The target is a DUF4232 domain-containing protein from Streptomyces, and the sequence shown may be just one domain of it. The site of interest combines β-strand surface with neighbouring loops, offering a mixture of nonpolar side chains, charged groups and backbone.

Target sequence: MRITTRTAARSVSRTVASSMAVAALALVGFQATGQTASAATGKAPSVVTCTTANTRLTVTEVSRPVNHLLLTATNTGTRPCYAYIAPYLRAGADAQAPLAWAEETTPQAVVTLEPGRSAYAGITTSTPEGEGGAKETTLGVVFADRKGDAIDKEKTLQLPKGGVFFNSTATVTYWQDNAKDALSW

Starting nanobody (VHH): EVQLVESGGGLVQPGGSLRLSCAASGVVLFPLAVGWFRQAPGKGREFVATHETVGGSGRTNYADSVKGRFTISRDNAGNSVYLQMNSLRAEDTAVYYCLFSRGSSLGSSPDGPYWGQGTQVTVSS

Backbone model:
């Protein structure tokens, strides 16, 4: 009958001590061979820089903290990407300068986005200490490279509720690997 | 495909004013460092003014020879950079170049800055 051949092919008994002993010896030689083979044959996918071309960007209003937005970048590419430093943000089409970076929000390690994963930046749009301001309808987004240099392709997002008020104290966090950390500023 | 086109140069008397314009196409200038250099006859290119975005904020810098007389500005909606030149002097006679860097400062790009074609400014009575 065909049943005994299927069950015996599983080598369930092999997962036992025999496989463990062989795995130990094979792990020593196979790890060296496997590591050599990985180094020799497999190129780990090179990590690219996250850009507006390999991410999907969304901006959402959050209920807490007040006067905050959450910027989400999701890797839509097939390779991991680094979200370096912080985004360059243009609040409104006639902004003369990007929003200031909140440098105290530097993450402990560069945020790496595997395909389908996201990075987060918290945006403080205004504070009582701020001066002036205007309601803006768009948010321009540009990524930074490892040196903090701007990567020149801007993506324009529509701001929620037909616009958001920004004043002189508006800031953006460095990229975070979770939304909670991005919104704790 | 990337082009920077300067305009607004010309002949002007000492003490006069000119406004130089630089229109960019094929690149979005907003997050990039931009500036103006000039080249007088027989001399190297000389720094005039920059607007940089280091640390996510904009700031301007000027050569000592033009501080208080020249003002760099940009119209990011119009993808343009300007140099307002007041109280012009004979030594301001030069070809003025608009430029940008792909970095947050003009010196940070390994490819170097990208230059416009230049516009002649002549200050003479």
């Amino acid at each position: 009958m065909r049943i005994t051949t299927r069950t015996a092919a599983r080598s369930v008994s092999r997962t036992v001590a025999s496989s463990m002993a062989v795995a130990a010896l094979a792990l020593v030689g196979f790890q060296a061979t496997g590591q050599t083979a990985s180094a020799a044959t497999g190129k780990a996918p090179s990590v690219v820089t996250c850009t507006t071309a390999n991410t999907r960007l969304t901006v959402t209003e959050v209920s807490r903290p007040v006067n905050h937005l959450l910027l989400t970048a999701t890797n839509t590419g097939t390779r991991p990407c680094y979200a370096y430093i912080a985004p360059y943000l243009r609040a409104g089409a006639d902004a003369q300068a990007p929003l200031a970076w909140a440098e105290e929000t530097t993450p402990q390690a560069v945020v790496t986005l595997e395909p389908g994963r996201s990075a987060y930046a918290g945006i403080t749009t205004s504070t009582p200490e701020g001066e002036g301001g205007a309601k803006e309808t768009t948010l321009g987004v540009v990524f930074a490279d490892r040196k903090g240099d701007a990567i020149d392709k801007e993506k324009t997002l529509q701001l929620p509720k037909g616009g958001v008020f920004f004043n002189s104290t508006a800031t953006v966090t460095y990229w975070q690997d979770n939304a909670k950390d991005a919104l704790s500023w | 495909e990337v082009q920077l086109v300067e305009s607004g140069g010309g002949l002007v008397q000492p003490g006069g004013s000119l406004r130089l314009s630089c229109a960019a196409s094929g690149v979005v200038l907003f997050p990039l460092a931009v500036g103006w250099f000039r080249q007088a006859p027989g001399k190297g290119r000389e720094f005039v003014a920059t607007h940089e975005t280091v640390g996510g904020s904009g700031r301007t810098n000027y050569a000592d020879s033009v501080k208080g007389r020249f003002t760099i500005s940009r119209d990011n909606a119009g993808n343009s950079v300007y140099l307002q030149m007041n109280s012009l002097r004979a030594e301001d006679t030069a070809v003025y170049y608009c430029l940008f860097s792909r970095g947050s400062s003009l010196g940070s790009s390994p490819d170097g800055p990208y230059w416009g074609q230049g516009t002649q400014v002549t200050v003479s009575s």

Residues are numbered sequentially along each chain, without an antibody numbering scheme. All structures and outcomes here are predictions, with no measured affinities behind them. Each variant is built on the best design so far, called the working design, and compared with it. At the outset, the model cannot place the nanobody on the target with confidence.

## Variant 1: F30Y, R102V and S104M

With F30Y in CDR1 and R102V and S104M in CDR3, the variant comes out behind in the prediction. The swaps add a hydroxyl to an aromatic ring, remove a positive charge and replace a small polar side chain with a longer, nonpolar one. Neither design docks reliably, so contacts cannot say which change hurts.

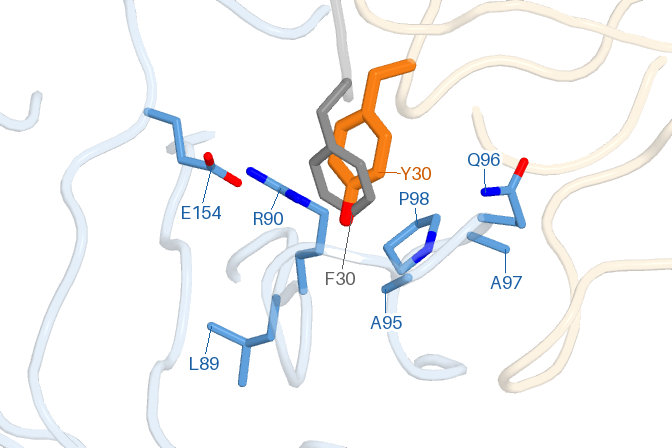
F30Y near target Arg90, Ala97 and Pro98, with the old side chain gray, the new one orange and target residues blue, as in all the close-ups. Only one of the repeated predictions is pictured each time, with dashes for its possible hydrogen bonds; some don't hold up in repeat predictions, and the text doesn't count them.

## Variant 2: L32Q

Predicted affinity falls with L32Q. This CDR1 swap trades hydrophobic leucine for a polar amide, but the binding position remains uncertain and offers no explanation.

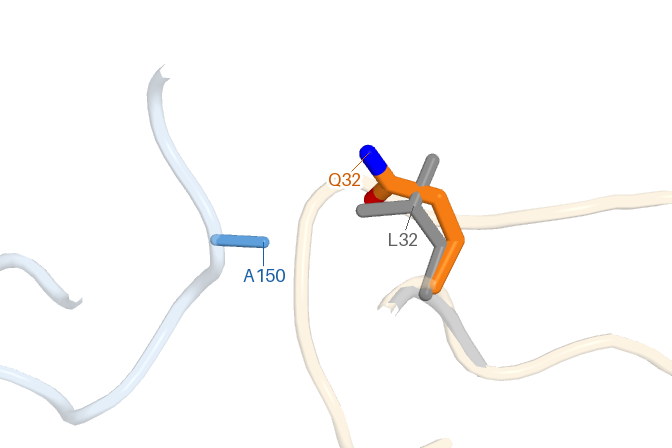
L32Q near target Ala150, with the old binder laid onto the new pose.

## Variant 3: G55Q

G55Q, in CDR2, leaves predicted affinity about the same. Where glycine had no side chain, the new Gln55 just grazes target Ala100. The starting sequence remains the working design.

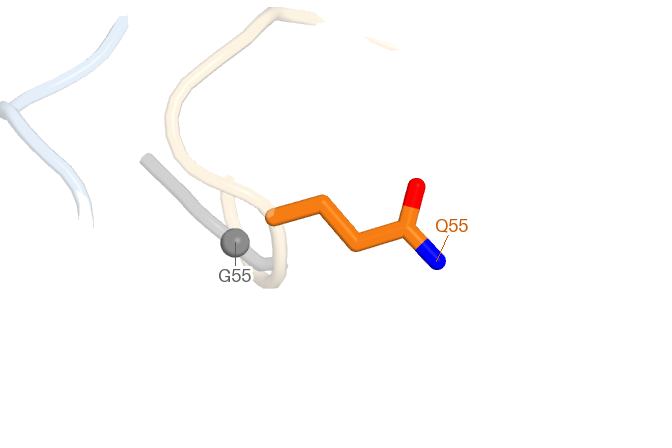
G55Q, with the old binder laid onto the new pose and no target residue close enough to draw.

## Variant 4: R102M

The CDR3 swap R102M comes out behind in the prediction. Methionine keeps much of arginine's length but lacks its charge. Both variants that remove Arg102 lose ground, which hints that it is useful, although neither has a trustworthy pose to show why.

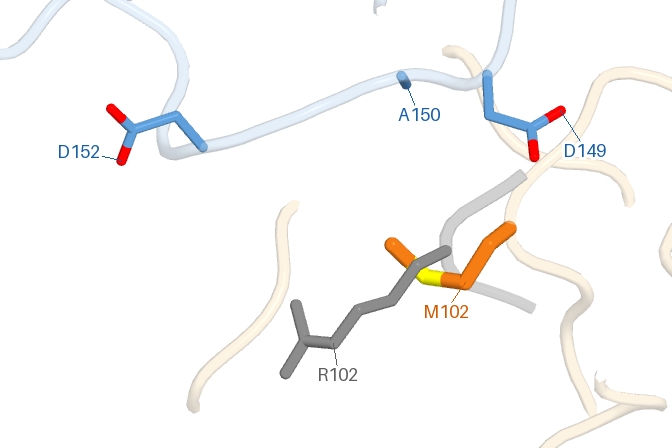
R102M near target Asp149, Ala150 and Asp152.

## Variant 5: T53F

T53F, in CDR2, is predicted to stabilize the complex. With threonine there was no dependable pose; now Phe53 rests against target Ala97 and Pro98. A flat aromatic ring suits the nonpolar faces of alanine and proline, and plausibly helps anchor the nanobody on this loop. The variant becomes the working design.

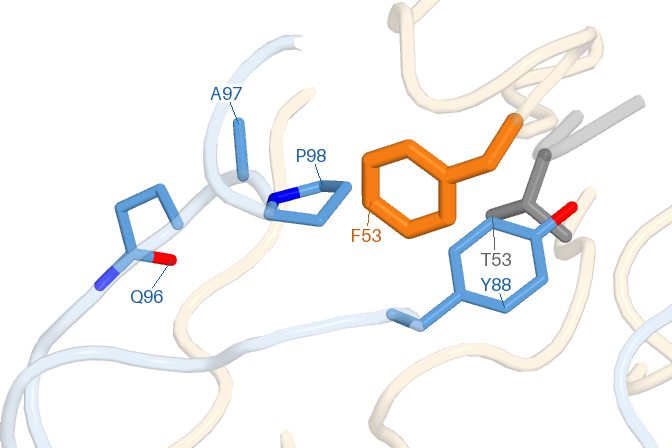
T53F beside target Ala97 and Pro98, with the old binder laid onto the new pose.

## Variant 6: S104M

Tried alone, S104M lowers predicted affinity. In the working design, Ser104 of CDR3 hydrogen-bonds to target Tyr88 and to the backbone of Ala150, and also packs against that alanine. Methionine has no hydroxyl to keep those bonds, and the pose becomes uncertain. This particular arrangement seems to depend on the serine.

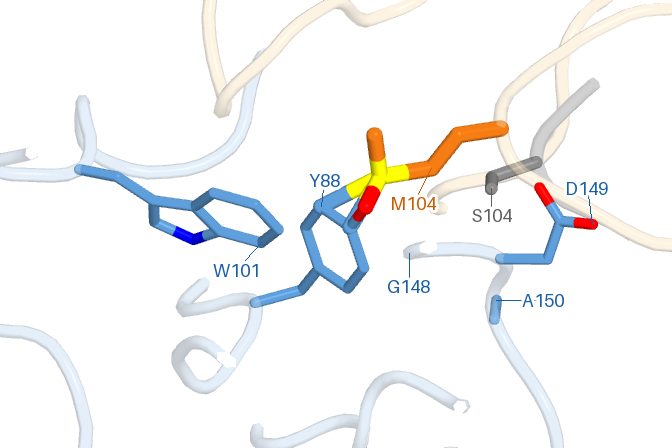
S104M near target Tyr88, Asp149 and Ala150.

## Variant 7: G26T

Predicted affinity drops with G26T. Gly26 of CDR1 makes no lasting contact with the target, yet the threonine variant no longer docks confidently. Glycine allows backbone angles that β-branched threonine resists, so loop shape may be responsible, but the contacts cannot confirm this.

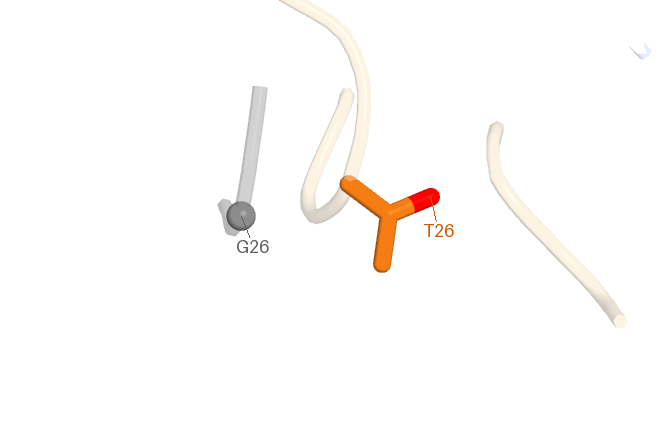
G26T, with no target residue close enough to draw.

## Variant 8: F30W

F30W is predicted to destabilize the complex. The binder's Phe30 lies against target Arg90, Ala97 and Pro98, sharing the last two with Phe53. With tryptophan, no reliable pose remains. The larger double ring may not fit a space that accommodates phenylalanine.

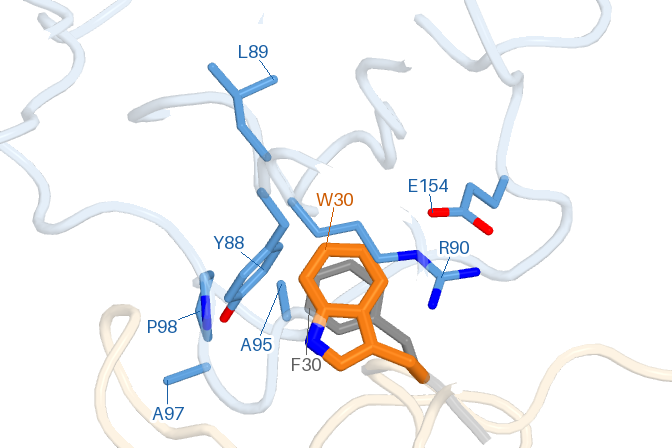
F30W among target Arg90, Ala95, Ala97 and Pro98.

## Variant 9: G103R

G103R finishes about level with the working design in the prediction. Gly103 of CDR3 only brushes target Ala150, whereas Arg103 packs against Asp149 and forms a salt bridge with it as the pose shifts. The charges match, but the cost of shedding water and ordering a long side chain may cancel the benefit. The swap is not kept here.

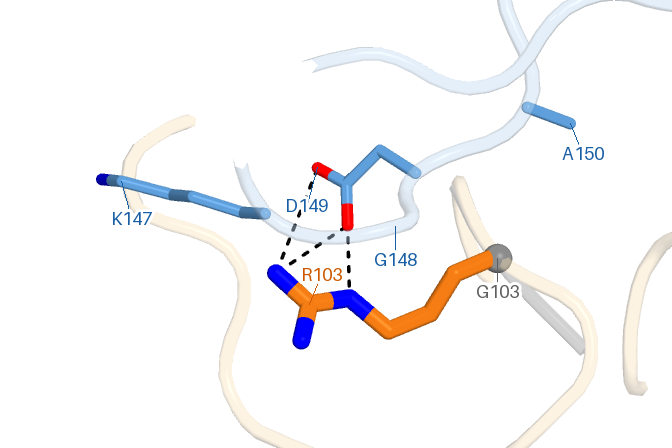
G103R near target Lys147, Asp149 and Ala150, with the old binder laid onto the new pose.

## Variant 10: S104P

Predicted affinity falls sharply with S104P, and confidence in the pose is lost. Like methionine, proline cannot reproduce the serine's hydrogen bonds to target Tyr88 and Ala150. It also restricts the backbone and removes its amide hydrogen, which may explain the heavier penalty.

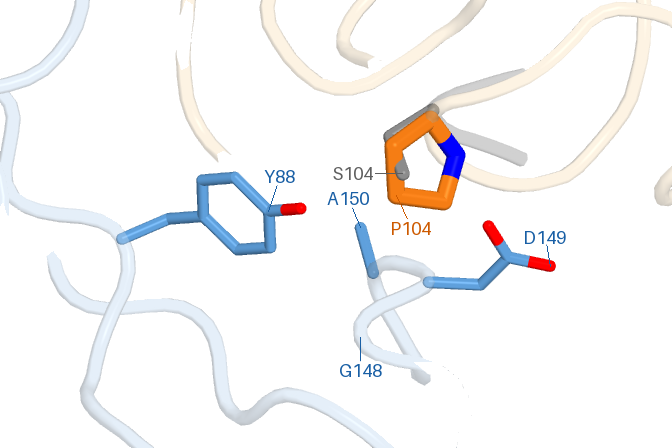
S104P near target Tyr88 and Ala150, with the variant laid onto the earlier design's pose.

## Variant 11: P31Y, G103R and S104M

Combining P31Y in CDR1 with G103R and S104M puts the variant far ahead in the prediction. Pro31 packed on target Val142 and Ala150. Tyr31 keeps both, reaches Tyr88 and Glu154, and hydrogen-bonds to the glutamate. Tyrosine suits this mixed surface, with a ring for the nonpolar part and a hydroxyl for the acid.

Arg103 packs on target Asp149, while Met104 gives up the serine's bonds and only skims Asp145 and Asp149. The pose shifts: binder Phe30 gains contact with Ala95 and Gln96, and binder Asn76 loses a hydrogen bond to the Ala95 backbone.

Since G103R alone was neutral and S104M alone unfavorable, Tyr31 is a tempting explanation. It is never tested alone, however, and the other swaps may behave differently in the new pose. All three enter the working design.

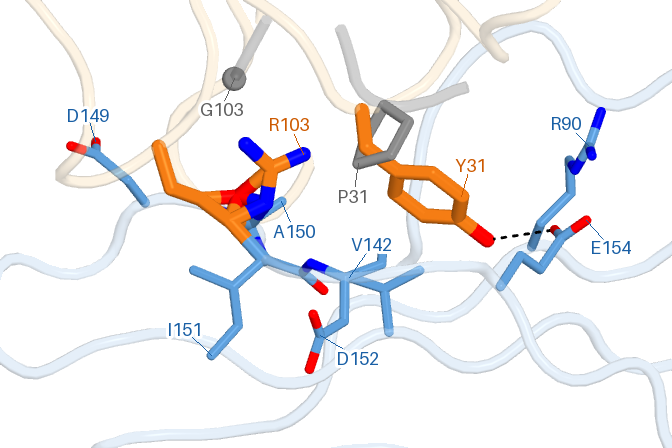
P31Y and G103R near target Val142, Asp149, Ala150 and Glu154.

## Variant 12: F30R, M104P and L106F

Together, F30R, M104P and L106F are predicted to destabilize the complex greatly. Phe30 had been packing on target Arg90 and the loop from Ala95 to Pro98, whereas in CDR3 Met104 made only glancing contact and Leu106 none that persisted. The variant has no dependable pose. Arginine at 30 could be repelled by target Arg90, and proline at 104 has fared badly before, but the blame cannot be divided.

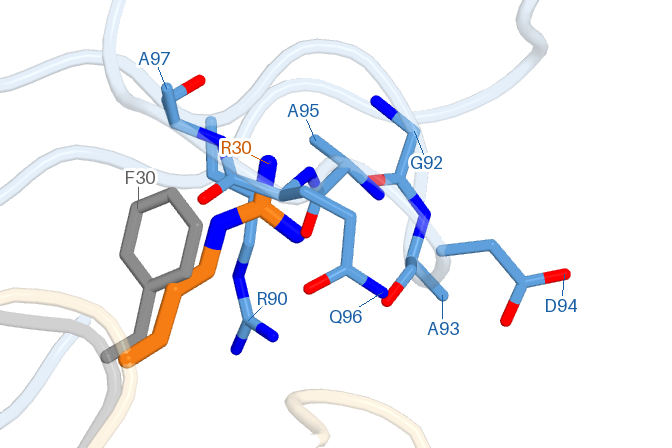
F30R near target Arg90, Ala95, Gln96 and Ala97, with the variant laid onto the earlier design's pose.

## Variant 13: Y31W, G55R and R103S

The variant carrying Y31W, G55R and R103S comes out behind in the prediction. In a shifted pose, Trp31 keeps the hydrogen bond to target Glu154 and trades Ala150 for Leu89 and Arg90. Gly55 had lightly touched Tyr88, Pro98, Leu99 and Trp101; Arg55 packs on Trp101. Binder Met104 also gains Tyr88, but Ser103 hardly reaches Asp149, where arginine had packed. That loss may matter, though no swap is isolated. New contacts do not guarantee a better prediction.

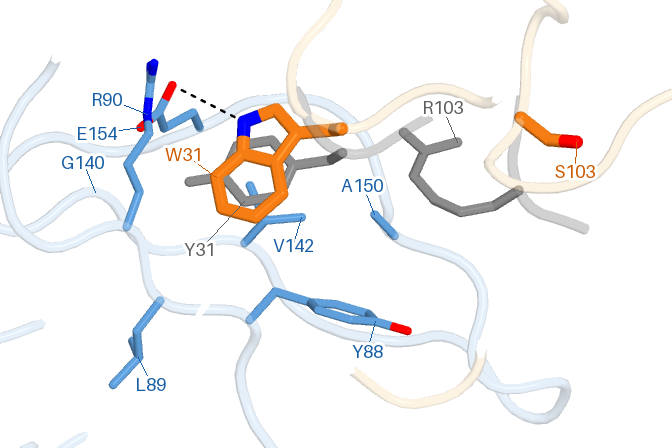
Y31W and R103S, with target Tyr88, Arg90, Val142, Ala150 and Glu154.

## Variant 14: F53V, G55S and M104I

Predicted affinity falls steeply with F53V, G55S and M104I. Val53 holds target Pro98 but loses Ala97, Ser55 packs on Trp101, and Ile104 only grazes Asp149. As the pose moves, binder Tyr31 gains Arg90, and binder Asn76 exchanges a hydrogen bond to Gln96 for bonds to Arg90 and Ala95. Shrinking the ring at 53 is a plausible cause, although the other swaps may contribute.

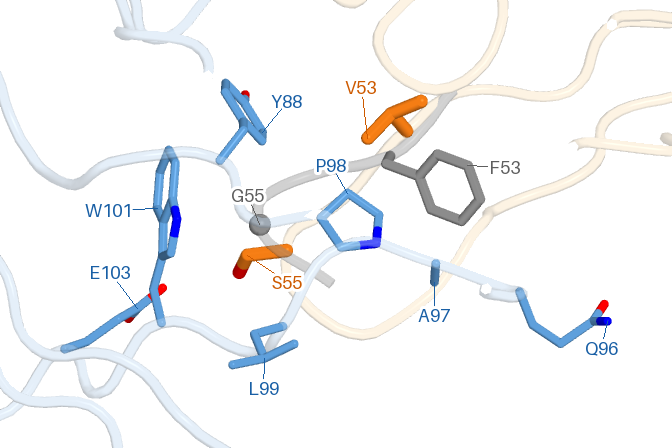
F53V and G55S near target Ala97, Pro98 and Trp101.

## Variant 15: F53L

On its own, F53L comes out behind in the prediction. Leu53 keeps target Pro98 and picks up Tyr88, but it too lets go of Ala97. The pose shifts, costing the binder's framework both the hydrogen bonds from Asn76 to Gln96 and the packing of Ala77 on Asp94. Hydrophobicity alone seems insufficient: phenylalanine outperforms both threonine and leucine in single swaps, perhaps because its broad ring spans Ala97 and Pro98.

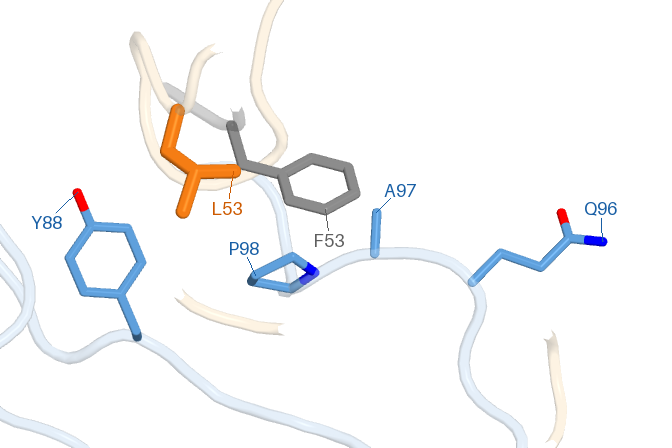
F53L beside target Tyr88, Ala97 and Pro98.

## Variant 16: V34M

V34M, in CDR1, raises predicted affinity by a large margin. Neither valine nor methionine makes steady contact with the target, so the effect appears indirect. The pose shifts, and binder Tyr31 gains Leu89, Arg90 and Pro98 while leaving Ala150; binder Asn76 loses its hydrogen bonds to Gln96. The longer, flexible methionine may repack the nanobody beneath its loops and change how they meet the target. The swap is kept.

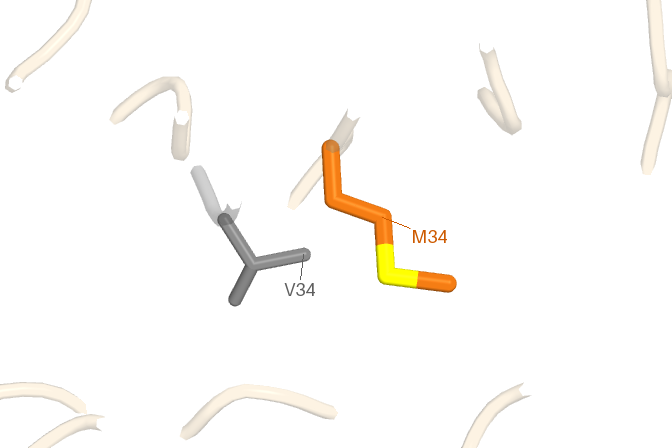
V34M, with no target residue close enough to draw.

## What the predictions favor

The best design overall carries P31Y, V34M, T53F, G103R and S104M. It comes out far ahead of the start in the prediction, and its modelled interface is confident.

Final sequence: EVQLVESGGGLVQPGGSLRLSCAASGVVLFYLAMGWFRQAPGKGREFVATHEFVGGSGRTNYADSVKGRFTISRDNAGNSVYLQMNSLRAEDTAVYYCLFSRRMSLGSSPDGPYWGQGTQVTVSS

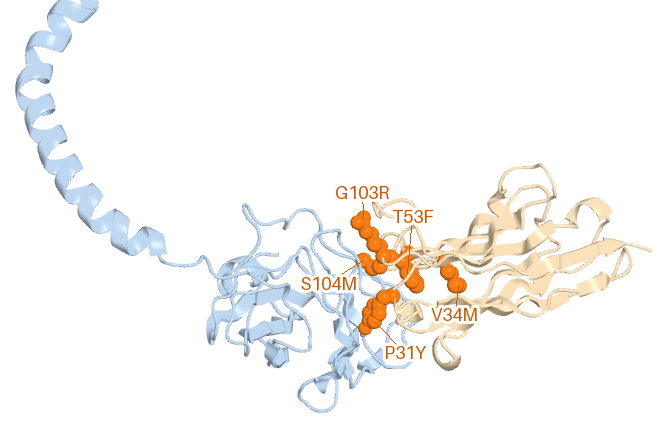
The whole final complex, with the target pale blue, the binder pale orange and side chains that differ from the start as orange spheres.

The predictions favor aromatic side chains gathered around target Pro98. Binder Phe30 covers Arg90, Ala95, Ala97 and Pro98, and Phe53 also lies on Ala97 and Pro98. Tyr31 spans Tyr88, Leu89, Arg90, Pro98 and Val142, with hydrogen bonds to Glu154 and the Gly140 backbone. Nonpolar Met104 now packs on Tyr88, Pro98 and Trp101, although serine was preferred in the earlier pose. Methionine is also favored at 34, away from direct contact.

Around target Lys147 to Ala150, the modelled interface uses complementary charges and hydrogen bonds from CDR3. Binder Arg102 packs on Asp149 and makes a backbone-to-backbone bond with Ala150. Arg103 forms a salt bridge with Asp149 and bonds to the Lys147 backbone, while Ser109 hydrogen-bonds to Asp149. Pro110 packs on Lys147 and Asp111 pairs with its charge. Positions 109 to 111 were never varied, so their importance is untested.

The predictions argue against tryptophan at 30, smaller aliphatic side chains at 53, proline at 104 and threonine at 26. Glutamine at 32 and removal of Arg102 are also disfavored, though tested only before a confident pose emerged.